# A nanobody against an HTH HARE-type domain

The surface this nanobody covers is mostly loops, bordered by helices and a short strand, and it mixes charged side chains with hydrophobic ones. It belongs to an HTH HARE-type domain-containing protein from Rhodobacterales.

Target sequence: MVEFERVVTELLSEAEVPLDRSALYKALLDRDIAIGSPDESSDLNTLSVRMSRMKDKVVNVSGHGYWPKDRAFLPGGYVPTGVGDMPSQDVTSESDLA

Starting nanobody: EVQLVESGGGVVQPGGSLRLSCAASGSLSSFVFLYWYRQAAGIERELIATIGRFGLTQYVDSVKGRFTISRDNSENTMYLQMNSLRAEDTGLYYCAAERVVGGKPVNYWGQGTLVTVSS

Backbone model:
């Protein structure tokens, strides 16, 4: 759902370290985002499925947790593809500063 | 509009030290992460250090123990202390700042400051 994805991306973008599944679940509950299953175990399974549908925005850094796809996490060895050339024209262009 | 201006680059002998500064035109505290990148001739730009809003630091192995990233929100300035410099550290050093816009990371970049390590 759009509200779920919006809150997830906000939570991950504000975090300084990846959120594992349990941490993300708790953060969603604190934001009044219910998964809607009868118990926590079912909610966590459903959360995993929903996160797998967000691979265009979210990465699961092995051994660490969910993270924004476009942000590096050096302790996990995660550097997004294109970080070195990611808007290199925009980064080196003076027009972005004018 | 956010502007970042690097300074402190120069020529230094191997084993020497330099301190780079990155001054922001706006409030530094509004950024969730601050970064130093470097680019040597013929190589892709490399992320080398990060510092979070609350001071969490991260480094690539090639600079760990030699470089220290820091931030001073009251001065709106980020720093990179570079010690035990090597020829391989020669390159153009860029600061970058990340703000969250609409739940998505957005980066702002400086123009770069040149560091030359030569014997």

All structures and binding outcomes here come from computation, and none has been measured. Numbering is sequential along each chain, with no antibody scheme. Mutations are always in the binder, and each design is made from and compared with the working design, the best so far.

## The loops around target Ser13 and Glu16

Design 1. Pro105 in CDR3 rests against target Pro68. Does the binder attach better after mutating Pro105 to His?

Prediction: No, about as before, so proline stays. Histidine hydrogen-bonds to target Ser13 and meets Pro68 and Asp70. Binder Arg53 gains a salt bridge to target Glu14, while binder Glu98 loses its packing against target Arg71. Gains and losses may cancel.

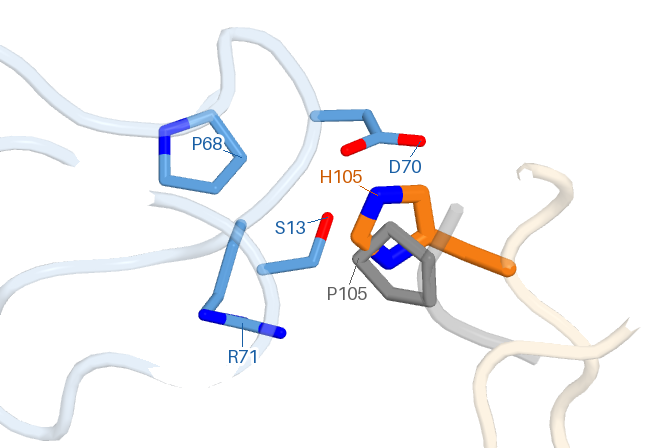
Pro105 to His, with the old side chain gray, the new one orange, and target Ser13, Pro68, Asp70 and Arg71 blue. Throughout, dashed lines are the polar contacts of just the one model drawn; only those that persist from model to model count as bonds in the text.

Design 2. Val32 in CDR1 grazes target Ser13 and Arg71, and the backbone of Arg53 in CDR2 hydrogen-bonds to target Glu16. Is Val32 to Ser with Arg53 to Lys favourable or unfavourable?

Prediction: Neither; it looks neutral and is not kept. Ser32 still skims target Arg71, and Lys53 preserves the backbone bond, which probably depends little on the side chain.

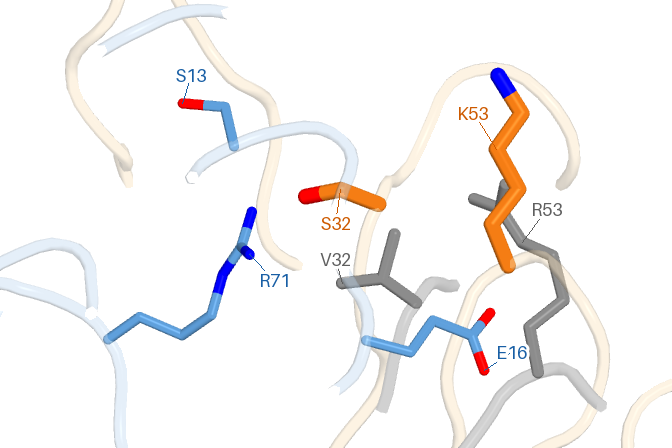
Val32 to Ser and Arg53 to Lys, with target Ser13, Glu16 and Arg71.

Design 3. In CDR2, Gly52 brushes target Glu16 and Leu56 lies against it. Weaker or stronger: the binder with Gly52 to Asn and Leu56 to Tyr?

Prediction: Much weaker, and both are dropped. No reliable pose emerges. Crowding near target Glu16 is plausible, but either mutation could be responsible.

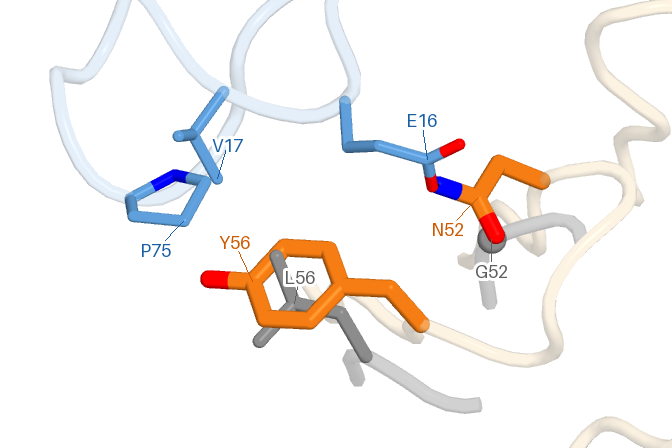
Gly52 to Asn and Leu56 to Tyr, with target Glu16, Val17 and Pro75.

Design 4. Tyr35 in CDR1 just reaches target Arg71, and Val100 in CDR3 sits against target Ser13. Does the binder attach better with Tyr35 to Arg and Val100 to Tyr?

Prediction: No, far less well, so neither is kept. The binder cannot be placed confidently. Repulsion from target Arg71 or excess bulk beside target Ser13 might contribute.

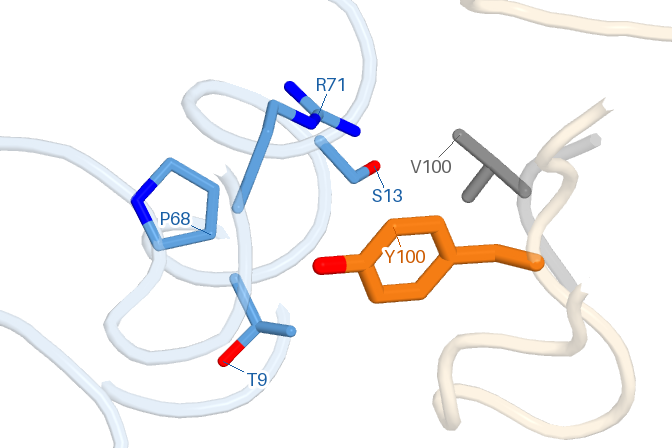
Val100 to Tyr, with target Thr9, Ser13, Pro68 and Arg71.

Design 5. Phe54 and Leu56 in CDR2 both lean on target Glu16, and Phe54 adds a backbone hydrogen bond to it. Is Phe54 to Val with Leu56 to Trp favourable or unfavourable?

Prediction: Unfavourable, and the pair is set aside. Val54 retains the old contacts, but Trp56 hardly reaches target Glu16, suggesting that the large ring fits less well than leucine.

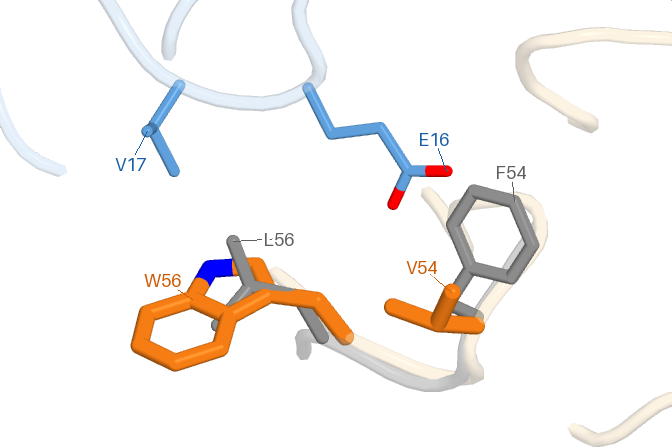
Phe54 to Val and Leu56 to Trp, with target Glu16 and Val17.

Design 6. Gly52 lightly contacts target Glu16, and the backbone of Gly103 in CDR3 hydrogen-bonds to target Ser13. Weaker or stronger: the binder with Gly52 to Arg and Gly103 to Ala?

Prediction: Much weaker, so the working design is still the starting sequence. There is no dependable pose to inspect. Glycine permits tight spaces and unusual backbone angles, which either loop may need.

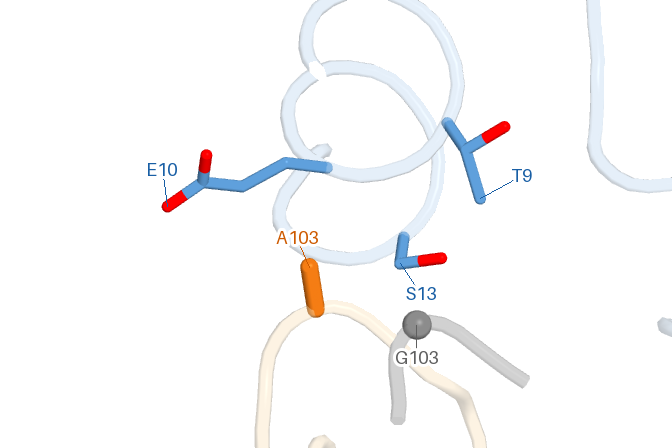
Gly103 to Ala, with target Thr9, Glu10 and Ser13.

## Between target Leu74 and Glu16

Design 7. Gln58 in CDR2 lies along target Phe73, Leu74 and Pro75 and hydrogen-bonds to the Leu74 backbone. Does the binder attach better after mutating Gln58 to His?

Prediction: Yes, it attaches better, and His58 joins the working design. It keeps contact with target Leu74 and Pro75 but loses Phe73 and the hydrogen bond. A flat ring may suit this hydrophobic patch better than a flexible amide, though the contacts alone do not explain the gain.

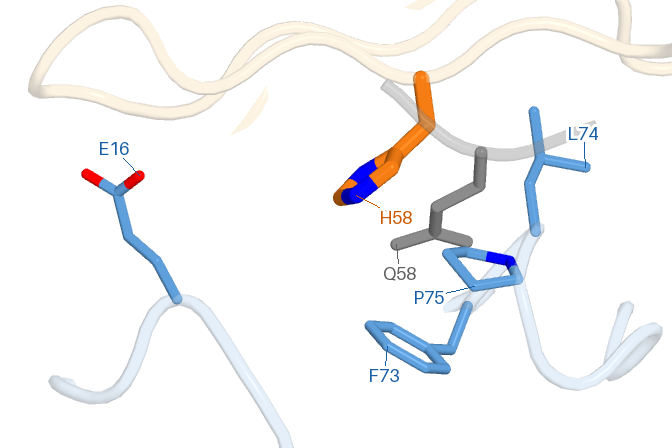
Gln58 to His, with target Glu16, Phe73, Leu74 and Pro75.

Design 8. Phe33 in CDR1 nestles against target Glu16, Trp67 and Arg71. Is Phe33 to Tyr favourable or unfavourable?

Prediction: Unfavourable, so phenylalanine stays. Tyrosine still meets target Trp67 and Arg71 but trades packing against Glu16 for a hydrogen bond to its backbone. Binder Arg53 loses its own bond to that glutamate, so the added hydroxyl may disturb the neighbouring loop.

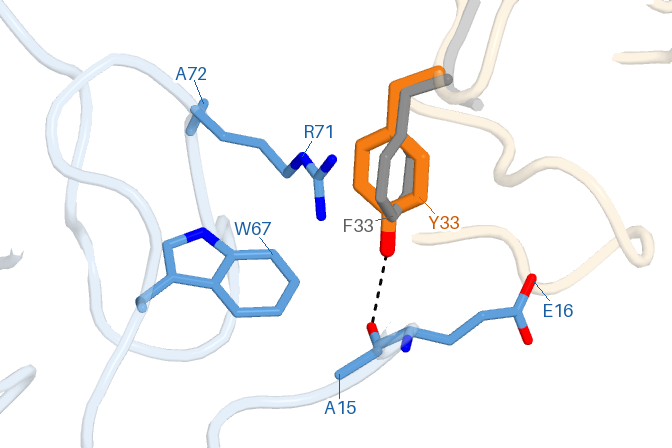
Phe33 to Tyr, with target Glu16, Trp67 and Arg71.

Design 9. His58 covers target Leu74 and Pro75. Weaker or stronger: the binder with His58 to Val?

Prediction: Weaker, and histidine is retained. Valine touches the same residues, binder Leu47 gains contact with target Val79, and the backbone of binder Gly103 bonds to target Ser13. These contacts do not explain the loss; ring shape may matter more here than hydrophobicity.

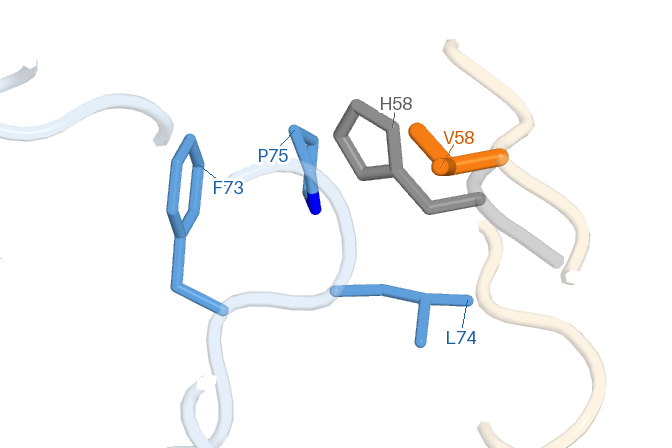
His58 to Val, with target Phe73, Leu74 and Pro75.

Design 10. Phe54 holds target Glu16 through packing and a backbone hydrogen bond, while Val101 in CDR3 has no lasting target contact. Does the binder attach better with Phe54 to Ser and Val101 to Ile?

Prediction: Yes, it attaches better, and both are carried forward. Ser54 keeps the backbone bond and replaces the packing with a side-chain hydrogen bond to target Glu16. Ile101 still finds no steady partner. A hydroxyl pairing with a carboxylate is a plausible reason, but neither mutation is tested alone.

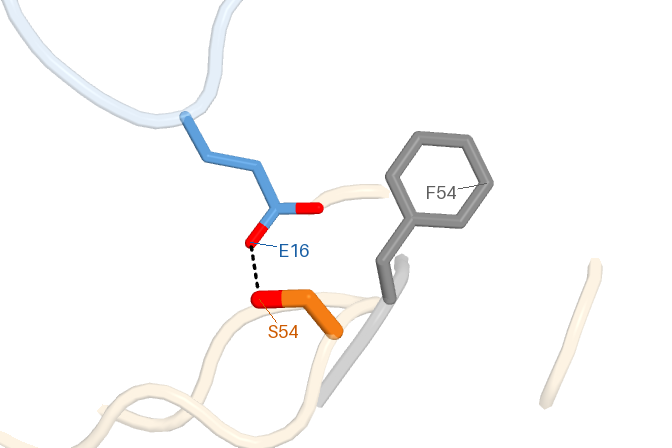
Phe54 to Ser, with target Glu16.

## The rim near target Arg71 and Leu74

Design 11. Tyr35 grazes target Arg71, and Tyr59 in CDR2 grazes target Leu74. Is Tyr35 to Gln with Tyr59 to Asn favourable or unfavourable?

Prediction: Unfavourable, so both tyrosines stay. Gln35 makes no stable contact, and Asn59 still skims target Leu74. Binder Thr50 and Val60 lose their hold on that leucine, as does binder Trp109 on target Asp85. One or both rings may support neighbouring residues.

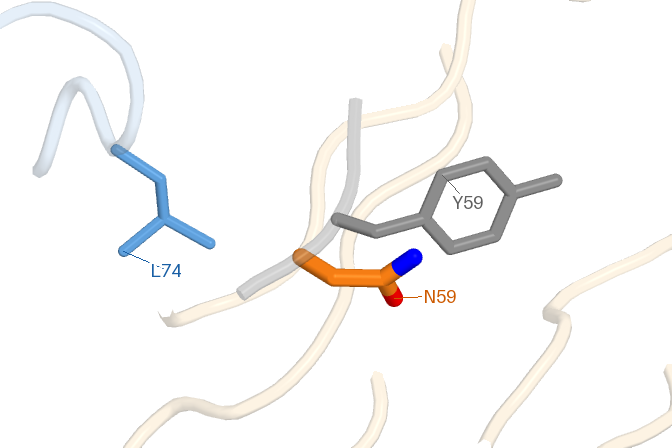
Tyr59 to Asn, with target Leu74.

Design 12. Tyr59 just reaches target Leu74, and Pro105 rests on target Pro68. Weaker or stronger: the binder with Tyr59 to Asp and Pro105 to Asn?

Prediction: Neither, and the working design is unchanged. Asp59 brushes target Leu74, Asn105 brushes target Ser13, Pro68 and Arg71, and binder Trp109 loses its packing against target Asp85. Position 59 seems tolerant, hinting that Tyr35 matters more in the previous design.

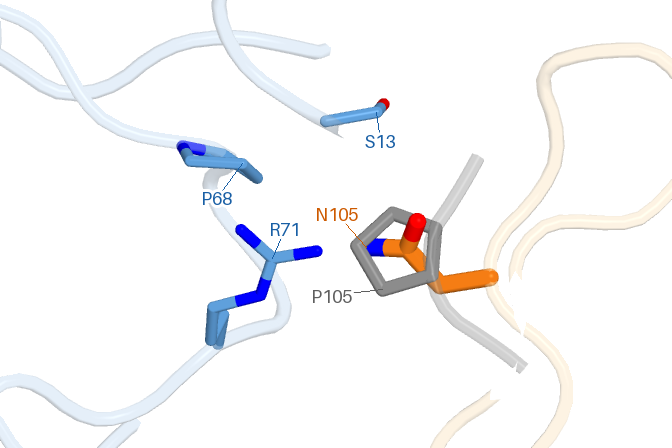
Pro105 to Asn, with target Ser13, Pro68 and Arg71.

## Target Trp67, Arg71 and the flanking patches

Design 13. Phe33 spans target Glu16, Trp67 and Arg71. Does the binder attach better after mutating Phe33 to Asn?

Prediction: No, less well, and the mutation is dropped. Asparagine only grazes target Arg71, and binder Trp109 loses contact with target Asp85. A small polar group probably cannot fill the space left by the ring.

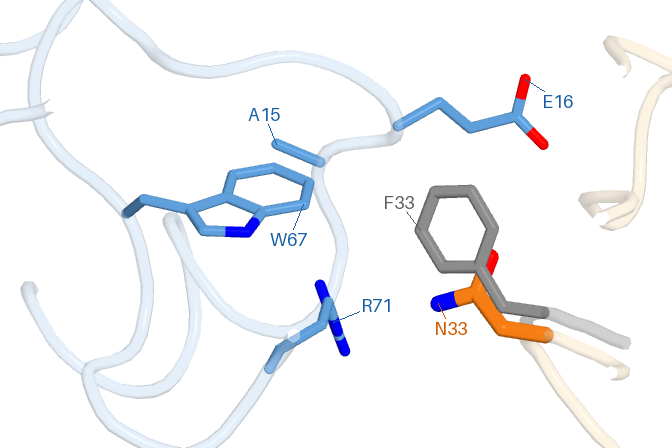
Phe33 to Asn, with target Ala15, Glu16, Trp67 and Arg71.

Design 14. Phe33 sits against target Glu16, Trp67 and Arg71, while Asn107 in CDR3 skims target Val83 and Gly84. Is Phe33 to Ile with Asn107 to Asp favourable or unfavourable?

Prediction: Strongly unfavourable, so neither is kept. The pose shifts, Ile33 keeps target Trp67 and Arg71 but loses Glu16, and Asp107 has no steady partner. Binder Val32 gains target Glu14, while binder Thr50, Glu98 and Trp109 lose packing. A branched side chain may replace the ring poorly, and the new charge near target Asp85 could add to the cost.

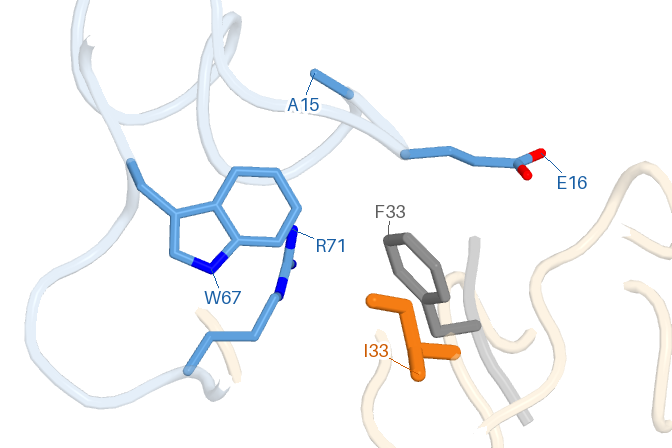
Phe33 to Ile, with target Ala15, Glu16, Trp67 and Arg71.

Design 15. Gly52 brushes target Glu16, and His58 lies over target Leu74 and Pro75. Weaker or stronger: the binder with Gly52 to Tyr and His58 to Ser?

Prediction: Much weaker, and both are discarded. Tyr52 presses on target Glu16 and Ser58 keeps histidine's partners, but binder Thr50 and Val60 lose target Leu74, and binder Trp109 loses target Asp85. Bulk at 52 may pry the surfaces apart, though losing the ring at 58 could also matter.

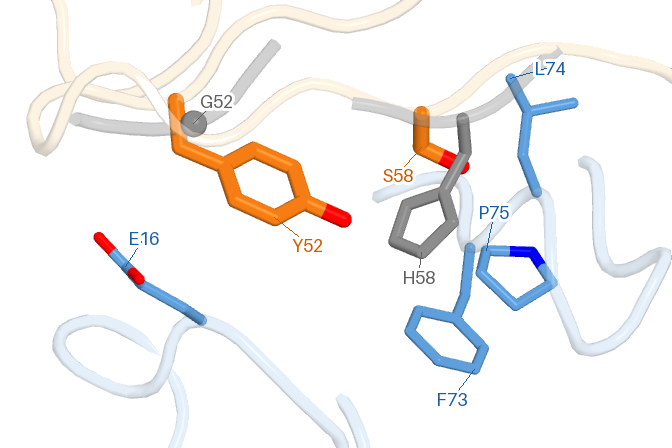
Gly52 to Tyr and His58 to Ser, with target Glu16, Phe73, Leu74 and Pro75.

Design 16. The ring of Phe33 contacts target Glu16, Trp67 and Arg71. Does the binder attach better with Phe33 to Leu?

Prediction: No, less well, so phenylalanine remains. In a shifted pose, leucine reaches target Trp67 and Arg71 but misses Glu16, and binder Glu98 and Trp109 lose packing. Hydrophobicity alone seems insufficient here.

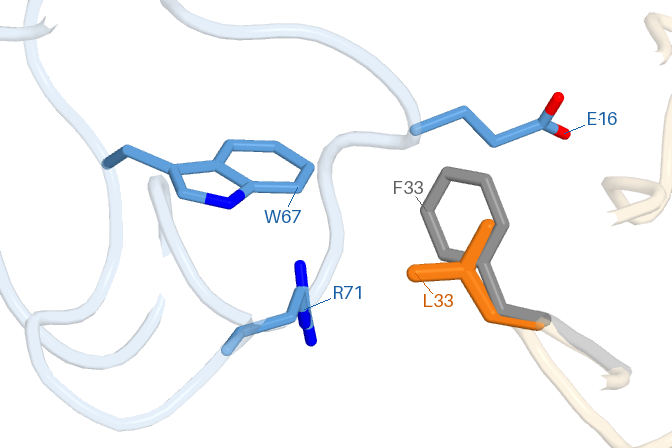
Phe33 to Leu, with the old binder laid onto the new pose beside target Glu16, Trp67 and Arg71.

Design 17. In CDR3, Lys104 has no persistent target contact, and Pro105 rests against target Pro68. Is Lys104 to Arg with Pro105 to Leu favourable or unfavourable?

Prediction: Favourable, and both enter the working design. The pose shifts, and Leu105 settles against target Ser13, Asp70 and Arg71, while Arg104 has no steady partner. Leucine may fit their nonpolar portions better than histidine or asparagine, although an indirect effect of Arg104 cannot be excluded.

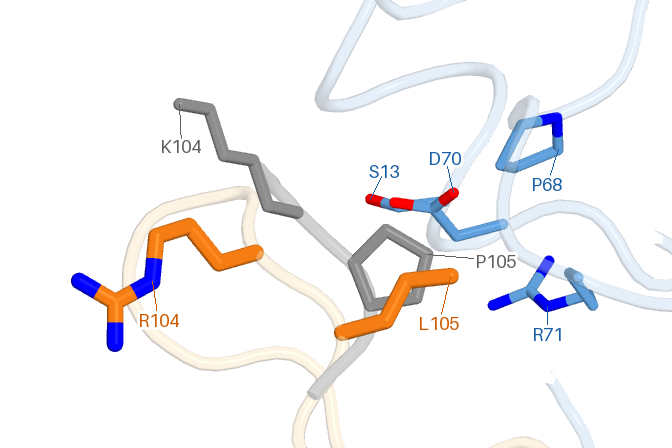
Lys104 to Arg and Pro105 to Leu, with target Ser13, Pro68, Asp70 and Arg71.

## The whole interface

Design 17 is the best overall, combining Phe54 to Ser, Gln58 to His, Val101 to Ile, Lys104 to Arg and Pro105 to Leu. It is predicted to bind far better than the start, with moderate confidence in the modelled interface.

Final nanobody: EVQLVESGGGVVQPGGSLRLSCAASGSLSSFVFLYWYRQAAGIERELIATIGRSGLTHYVDSVKGRFTISRDNSENTMYLQMNSLRAEDTGLYYCAAERVIGGRLVNYWGQGTLVTVSS

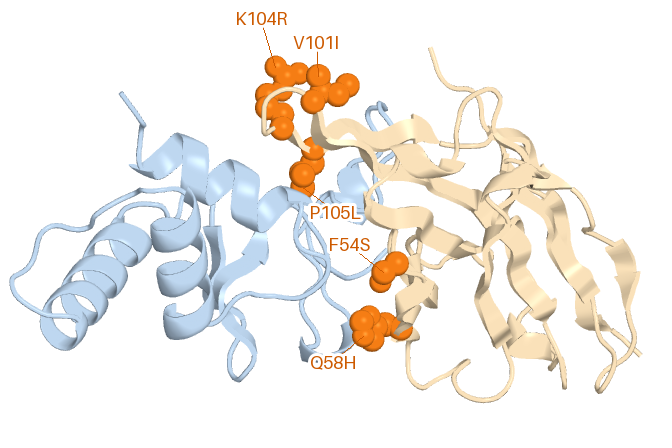
The final complex, with the target pale blue, the binder pale orange and side chains that differ from the start as orange spheres.

The predictions favour a binder with phenylalanine at 33, its plain aromatic ring against target Glu16, Trp67 and Arg71, and histidine at 58 over target Leu74 and Pro75. They also favour a small hydrogen-bond donor at 54 and leucine at 105, though each is supported only as part of a pair.

Other modelled contacts are never mutated but look worth preserving. Binder Arg53 and Glu98 form salt bridges with target Glu14 and Arg71, respectively. Binder Leu47, Thr50 and Val60 surround target Leu74, and framework Tyr37, Arg45 and Trp109 hold the target loop from Val83 to Pro87.

The predictions argue against tyrosine, asparagine or aliphatic side chains at binder position 33, and against valine at 58. On the less certain evidence of paired mutations, they also discourage replacing binder Gly52, Tyr35 or Gly103, or putting large aromatics at 56 or 100.